A lysine reaches out from a strand of the target, beta-L-arabinobiosidase (HypBA2) of Bifidobacterium longum subsp. longum, and meets both chains of an antibody Fv. All structures here are modelled, and each effect reflects a computed assessment of the interface, not a measurement.

Target: TNVDSASKSTTNVAKDADVTGTTYAEKDTNYPAKNAVDGKTVMESFWGTKGSENKTDTLNIKFKDGKQKIDDIRLYFYQSSSSQTISGYAEPANYKLEYQKDDGTWAPIADQVRTPNYAGANYNRIQFTPVETTTIRVTFTPQAGMAVGVKEIEAYNT

Starting antibody: VH: QVQLVQSGAEVKKPGASVKVSCKAFGYTFTDYYLHWVRQAPGQGLEWVGWINPNTGDTIYAQKFQGRVTMTRDTSISTAYMELSRLRSDDTAVYYCARDYSGWEPYYFDYWGQGTMVTVSS VL: DIQMTQSPSSVSASVGDRVTIACRASQSISSYLNWYQQRPGKAPQLLIYAASSLQSGVPSRFSGSGSGTDFTLTINSLQPEDFATYYCQQSYDYPWTFGGGTKLEIK

Modelled complex:
């Protein structure tokens, strides 16, 4: 009963995370990195990389409540449509997930199972061998000619 | 067993184009990124780029951008690399190499036998 | 571009020797560092991925270590088939780049 609920978390530990260290400073004031952790998946609330001259951009997520055990990350991408005023966004070609170790160095998150197994247009679920960390980062490789918009990143201990 | 079989050696003049093929056996072709890597005679290895055979997405090293095109035909499990406006310093063995995954390109677990492309006047 | 510096460029050694090969990245690459072996006239083959993970079928005399910028490949008790060229390669940022190679020759 309560023991099973208490041993698994439905809390998104990435909500309201510190996004300082994100590699691209938004050139359009409408799409800052904090939009990826505000708990909203509406289309106007995303971190956008449009205008970036970087080959890849990294979203840095330092958990508000310090060190957390996580095994489940969810990524929601914004995708432009022909009927929308916000153009030039599509899901990335791929993305890289890392966590920060206690000594401050970075390591790849191991044993990932991705659903879908490529970057999906909107929802992506990544399950993995649990890690304990204060900080994750995700590095996005955009599709040619496109920018990446992240509506939300969530992290759970399931 | 996983195998990548490449097309045969090519001799080209400067200014021409070459298209090298890489046929995959022993695995689901669309589930793994495929890379192209070249090696000039007596030299080290140089990454050219990758293709996701499932989506057709590509990334090329900037050095080759505008001259290389990577494509695939999923019906015959074959990837292609075309390099245009050839010059003598494009002379190299061109390898295709399979990534270990189809979702995060990382390392090359299987390689083709290589295709020698010679560019001479 | 991330530059990968291998040292030494060549080494002479005898069967049974222990050899170490260094690879340094011009910036942190986390653990996105792989090692390949290339025998003369052959395609490269994967030895080590993720800095220290041994590829299936590779003998345990090969080992890798390091993270960040400094990485090492160690070959214990060299065998005749180990005389080849070894390359490190980063897959952290584009373009992906290889070290210049280390040629291991019989003494």
């Amino acid at each position: 009963t309560n023991v099973d609920s208490a041993s698994k978390s439905t809390t998104n530990v990435a909500k309201d995370a510190d996004v300082t260290g994100t590699t691209y400073a938004e050139k359009d004031t409408n799409y800052p990195a904090k939009n990826a952790v505000d708990g909203k998946t509406v289309m106007e609330s995303f971190w956008g990389t449009k205008g970036s001259e970087n080959k890849t951009d990294t979203l840095n997520i330092k958990f508000k409540d310090g060190k957390q055990k996580i095994d489940d990350i969810r990524l929601y991408f914004y995708q432009s449509s022909s009927s929308q005023t916000i153009s030039g966004y599509a899901e990335p070609a791929n993305y890289k997930l890392e966590y920060q170790k206690d000594d401050g160095t970075w390591a790849p998150i191991a044993d990932q199972v991705r659903t879908p197994n490529y970057a999906g247009a909107n929802y992506n679920r990544i399950q993995f061998t649990p890690v304990e960390t204060t900080t994750i980062r995700v590095t996005f490789t955009p599709q040619a000619g496109m920018a990446v918009g992240v509506k939300e990143i969530e992290a759970y201990n399931t | 067993q996983v195998q990548l079989v490449q097309s045969g050696a090519e001799v080209k003049k400067p200014g021409a184009s070459v298209k090298v093929s890489c046929k995959a056996f022993g695995y689901t072709f669309t589930d793994y990124y495929l890379h192209w890597v070249r090696q000039a005679p007596g030299q080290g290895l140089e990454w050219v780029g990758w293709i996701n055979p499932n989506t057709g997405d590509t990334i090329y090293a900037q050095k080759f951008q505008g001259r290389v095109t990577m494509t695939r035909d999923t019906s015959i499990s074959t990837a292609y690399m075309e390099l245009s406006r050839l010059r003598s310093d494009d002379t190299a063995v061109y390898y295709c190499a399979r990534d270990y995954s189809g979702w995060e390109p990382y390392y090359f677990d299987y390689w083709g036998q290589g295709t020698m492309v010679t560019v001479s006047s | 571009d991330i530059q990968m510096t291998q040292s030494p460029s060549s080494v002479s050694a005898s069967v049974g020797d222990r050899v170490t090969i260094a690879c340094r990245a011009s910036q942190s690459i986390s653990s996105y560092l792989n090692w390949y072996q290339q025998r003369p006239g052959k395609a490269p083959q994967l030895l080590i991925y993720a800095a220290s993970s041994l590829q299936s079928g590779v003998p345990s005399r090969f080992s890798g270590s390091g993270s960040g910028t400094d990485f090492t490949l160690t070959i214990n008790s060299l065998q005749p088939e180990d005389f080849a060229t070894y390359y490190c390669q980063q897959s952290y940022d584009y373009p992906w780049t290889f070290g210049g190679g280390t040629k291991l020759e019989i003494k």

Numbering runs sequentially along each chain rather than by an antibody scheme. Antibody residues are marked heavy or light, and all others are the target's. The lysine, Lys96, lies against heavy Glu104 and light Tyr32 and hydrogen-bonds to the backbone of light Tyr92.

The first design makes the change light A50Y in CDR-L2, and computed binding goes down sharply. The alanine has no lasting target contact, and with tyrosine the complex cannot be placed reliably, so the cause is unclear. The starting antibody remains the running best.

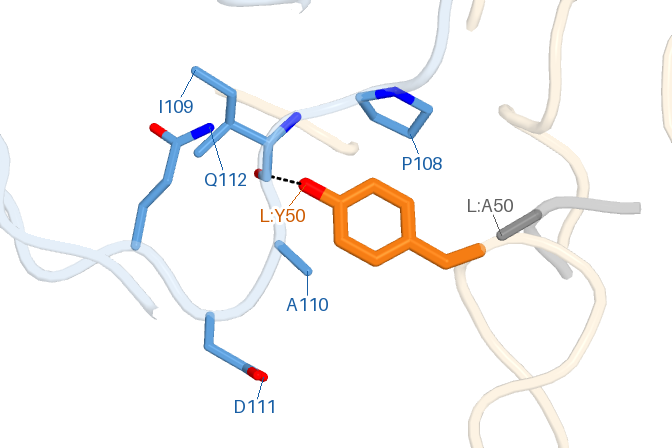
Light A50Y near Pro108 through Gln112, with the old side chain gray, the new one orange and target residues blue. The close-ups each come from a single predicted structure, whose polar contacts are dashed; only those that persist from model to model count as bonds in the text.

Light S31D, A50Y and S53R together are predicted to bind better. Light Asp31 rests on Pro108, which the serine only grazed, and light Tyr50 joins it there. Light Arg53 reaches from a previously idle position to Ala110 and forms a salt bridge with Asp111. These neighbours may help seat the tyrosine that fares badly alone, though their shares cannot be separated. This design becomes the running best.

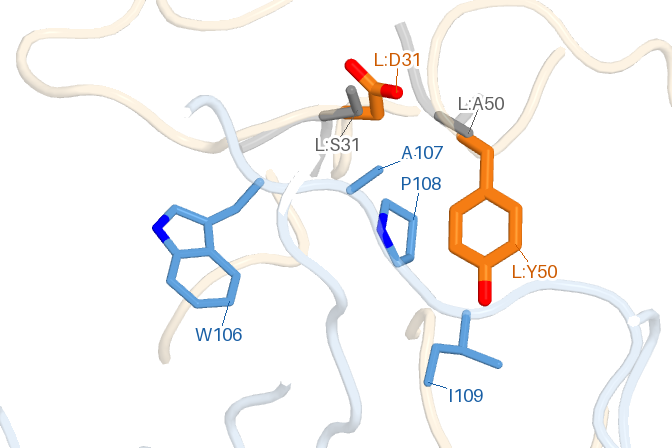
Light S31D and A50Y beside Trp106, Ala107, Pro108 and Ile109.

With heavy T55R, light D31S and light S91Y, predicted binding is weaker. Unlike the threonine, heavy Arg55 engages the target, pairing with Glu91 and touching Gln143 and the Ala119 backbone. Light Ser31 still meets Pro108, light position 91 stays out of contact, and light Tyr94 loses its packing against Lys55. A new salt bridge evidently does not guarantee a net gain, and the changes are dropped.

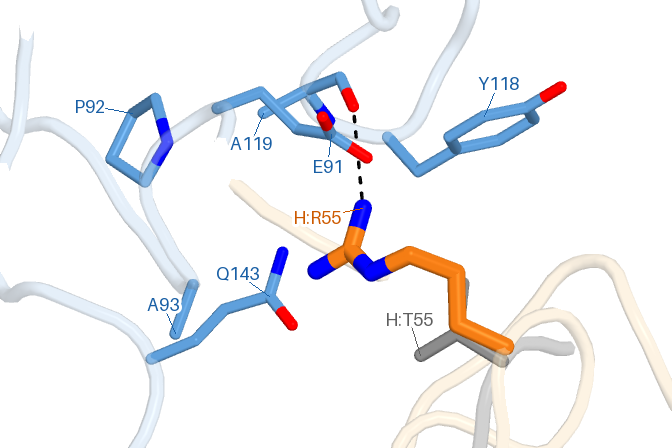
Heavy T55R among Glu91, Pro92, Ala119 and Gln143.

The next design combines heavy Y33K, heavy N54V and light Y92Q, and comes out far behind in the prediction. In the running best, these positions hydrogen-bond to the Ala93 backbone, Tyr118 and Lys96, respectively. Removing aromatic rings and a polar amide could loosen those anchors, but the new arrangement is too uncertain to assign blame.

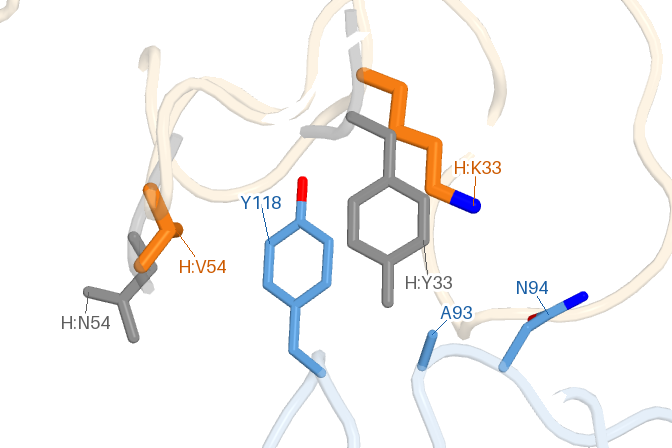
Heavy Y33K and N54V with Ala93, Asn94 and Tyr118.

Heavy N54Y alone, in CDR-H2, leaves predicted affinity about the same. The asparagine both touches and hydrogen-bonds to Tyr118, whereas the tyrosine only lies against it. Contact between rings may offset the missing bond. The running best stands.

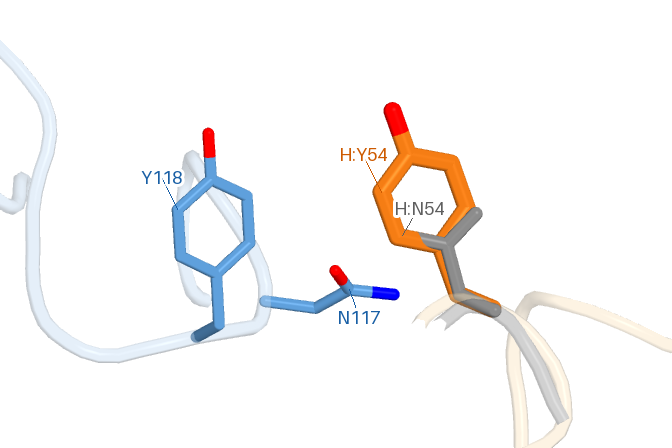
Heavy N54Y near Asn117 and Tyr118, with the old antibody overlaid on the new pose.

When heavy N54Y comes with heavy T55R and light S91Y, predicted affinity increases. Heavy Tyr54 again lies on Tyr118, and light Tyr91 makes no lasting contact. Heavy Arg55 adds a salt bridge to Glu91 and hydrogen bonds to the Pro92 and Ala119 backbones. An acid flanked by carbonyls suits arginine, making it a plausible contributor. The earlier design with this arginine lacked both light Asp31 and heavy Tyr54, so context seems to matter. All three changes are kept.

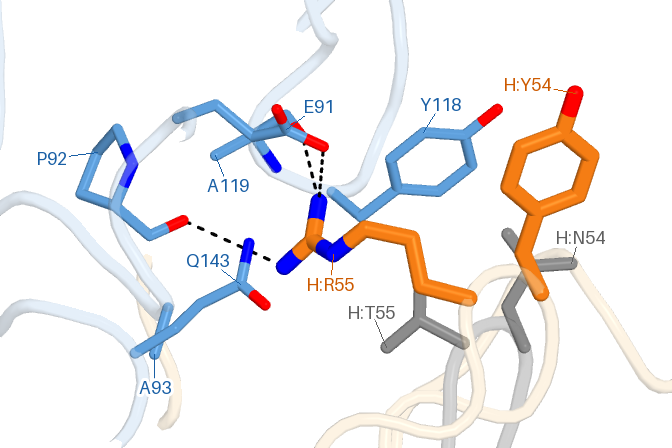
Heavy T55R and N54Y with Glu91, Pro92, Tyr118 and Ala119.

Computed binding holds level after heavy W103E in CDR-H3. The tryptophan covers Asp111 and Gln112, while the glutamate leans toward Val113 and Arg114. Neighbouring heavy residues gain hydrogen bonds to Arg114, but heavy Arg55 loses part of its hold. The exchange appears even and is not carried forward.

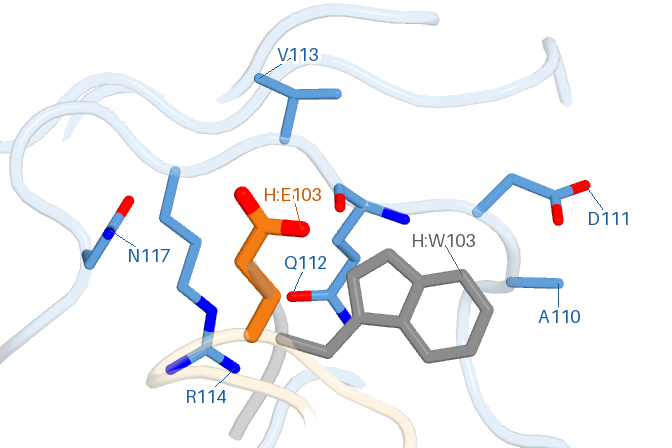
Heavy W103E beside Asp111, Gln112, Val113 and Arg114.

A design with heavy Y33W, heavy Y54N and light D31S is predicted to bind far worse. The outgoing residues touch Ala93, Tyr118 and Pro108, and their replacements yield no dependable model. Since the latter two changes restore starting residues, suspicion falls on tryptophan, which is bulkier than heavy Tyr33 and lacks its hydroxyl, but its effect is not isolated.

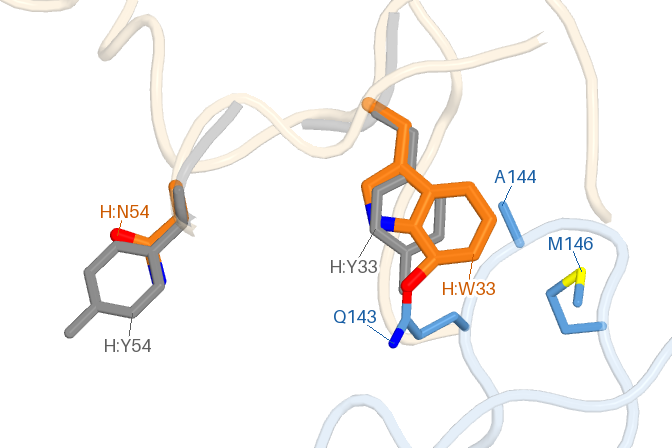
Heavy Y33W and Y54N near Gln143, Ala144 and Met146, with the old antibody overlaid on the new pose.

With heavy Y100R and light Y91E, computed binding goes up greatly. Neither position has lasting target contact before or after, so direct contacts do not explain the gain. Elsewhere, the heavy Gly102 backbone gains a hydrogen bond to Arg114, and heavy Trp50 leaves Asn94. The opposite charges may pair within the antibody and steady CDR-H3 against CDR-L3. This design becomes the running best.

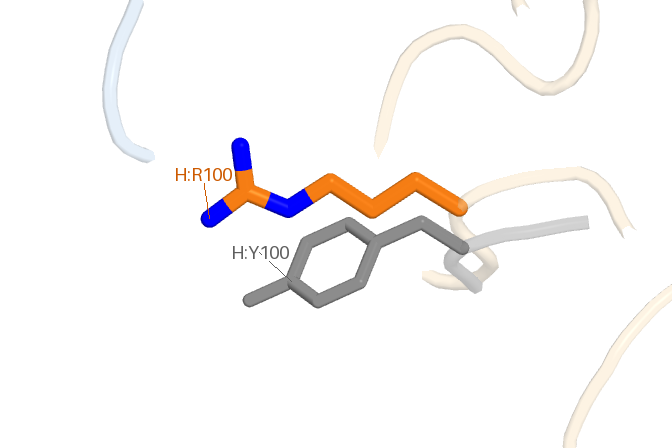
Heavy Y100R, with no target residue close enough to draw.

Light N34H with light E91D makes little difference to predicted binding. Both positions remain off the target, and the shorter acid preserves the charge. Light Tyr49 gains a hydrogen bond to Asp111 as heavy Gly102 loses its bond to Arg114. Neither change is kept.

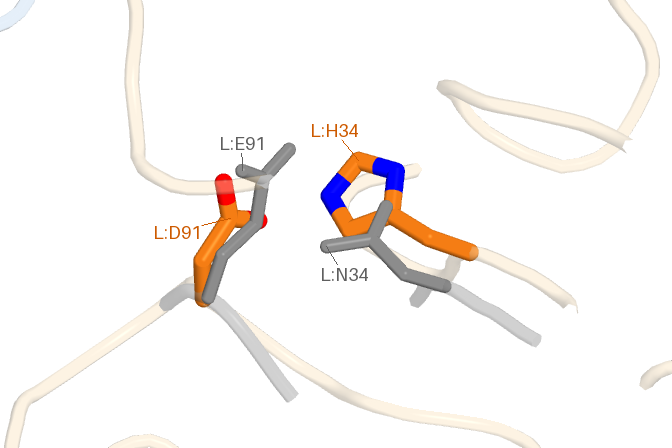
Light E91D and N34H, with no target residue in drawing range.

Heavy W103Y comes out about even in the prediction. In place of the tryptophan's contact with Asp111 and Gln112, the tyrosine spreads across Gln112, Val113, Arg114 and Asn117 and hydrogen-bonds to the target backbone. Heavy Arg55 and heavy Gly102 give up bonds elsewhere, perhaps cancelling the benefit, and the running best is unchanged.

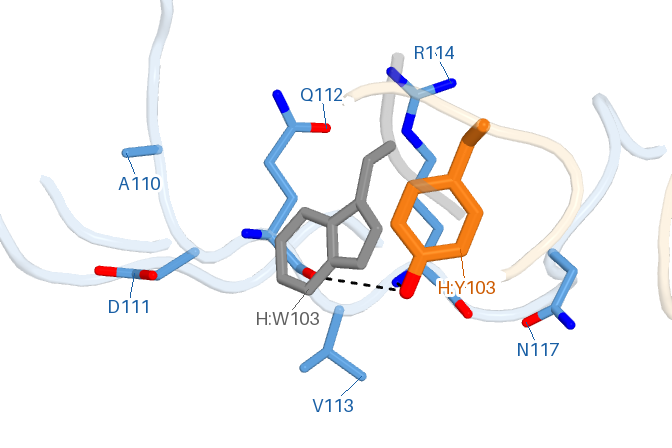
Heavy W103Y alongside Asp111 through Arg114 and Asn117.

After light Y32E in CDR-L1, predicted affinity decreases. The tyrosine spans Lys96, Glu98 and Pro108 and hydrogen-bonds to Glu98. The glutamate gains a salt bridge to Lys96 and still touches Pro108, but brings its negative charge close to Glu98. Repulsion and the loss of the ring probably outweigh the new pairing, and the tyrosine stays.

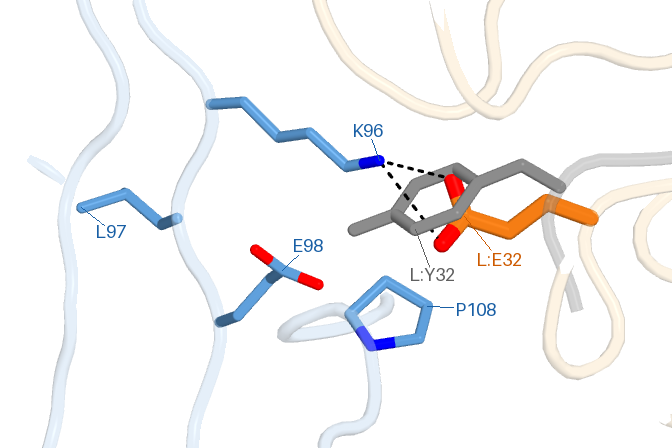
Light Y32E facing Lys96, Leu97, Glu98 and Pro108.

Combining heavy S101G, heavy G102S and light E91D leaves computed binding essentially unchanged. Heavy position 101 only brushes Asn117 either way, and the light acid stays off the target. Heavy Ser102 bonds with Asn94, Asn117 and Tyr118, where the glycine bonded with Arg114 and Asn117. The loop seems to have comparable ways of settling, and the running best stands.

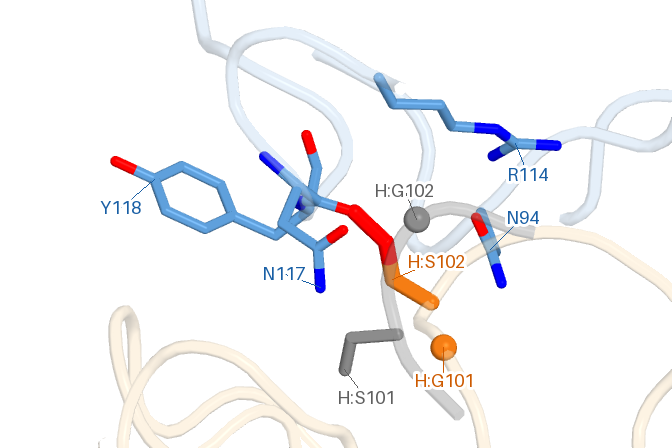
Heavy G102S and S101G near Asn94, Arg114, Asn117 and Tyr118.

Heavy R100K, heavy Y106W and light E91D give a design predicted to bind about equally well. Heavy Trp106 rests on Asn94, which the tyrosine only skimmed, while heavy Tyr33 loses its packing there and on Tyr118. The lysine and aspartate retain opposite charges without engaging the target, consistent with an internal pairing. These changes are not adopted.

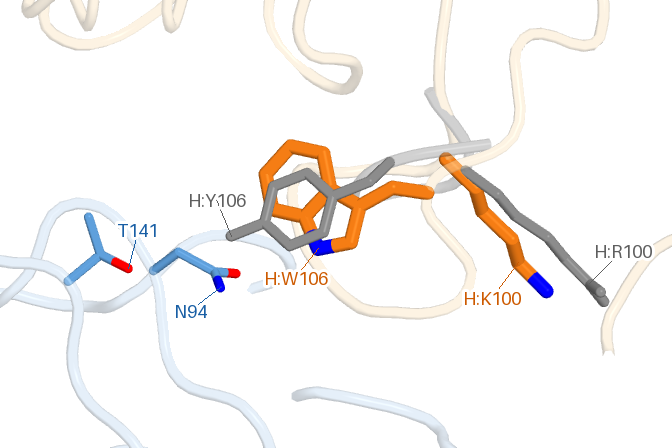
Heavy Y106W and R100K with Asn94 and Thr141.

The best design overall carries heavy N54Y, T55R and Y100R with light S31D, A50Y, S53R and S91E. Its predicted binding is far stronger than that of the starting antibody, and its interface is modelled with confidence.

Final antibody: VH: QVQLVQSGAEVKKPGASVKVSCKAFGYTFTDYYLHWVRQAPGQGLEWVGWINPYRGDTIYAQKFQGRVTMTRDTSISTAYMELSRLRSDDTAVYYCARDRSGWEPYYFDYWGQGTMVTVSS VL: DIQMTQSPSSVSASVGDRVTIACRASQSISDYLNWYQQRPGKAPQLLIYYASRLQSGVPSRFSGSGSGTDFTLTINSLQPEDFATYYCQQEYDYPWTFGGGTKLEIK

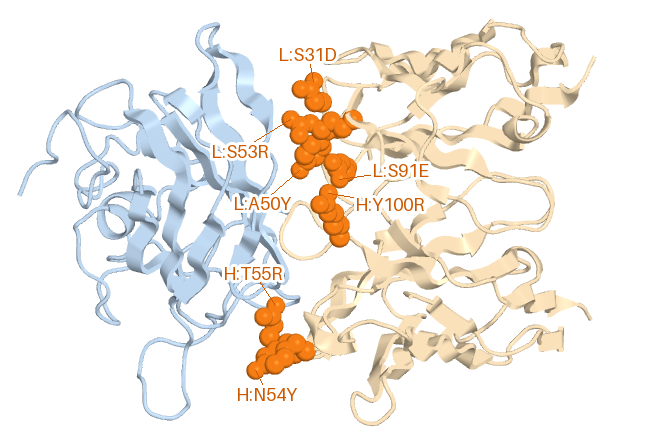
The whole final complex, with the target pale blue, the antibody pale orange and side chains that differ from the start as orange spheres.

Against this target, the predictions favor aromatic contacts accompanied by matched charges. Heavy Tyr33 bonds to the Ala93 and Ala119 backbones and shares Tyr118 with heavy Tyr54. Light Tyr32 covers Lys96 and Glu98, and meets Pro108 along with light Asp31 and light Tyr50. Salt bridges join heavy Arg55 to Glu91, light Arg53 to Asp111 and light Asp93 to Lys55. Away from the contact surface, the predictions favor a base at heavy position 100 together with an acid at light position 91. Heavy position 103 is permissive, accepting tryptophan, tyrosine or glutamate.

They disfavor an acid at light position 32, beside Glu98, and light Tyr50 introduced without its neighbouring changes. Replacing heavy Tyr33 or giving up light Asp31 also looks risky, although that evidence comes only from designs with several changes at once.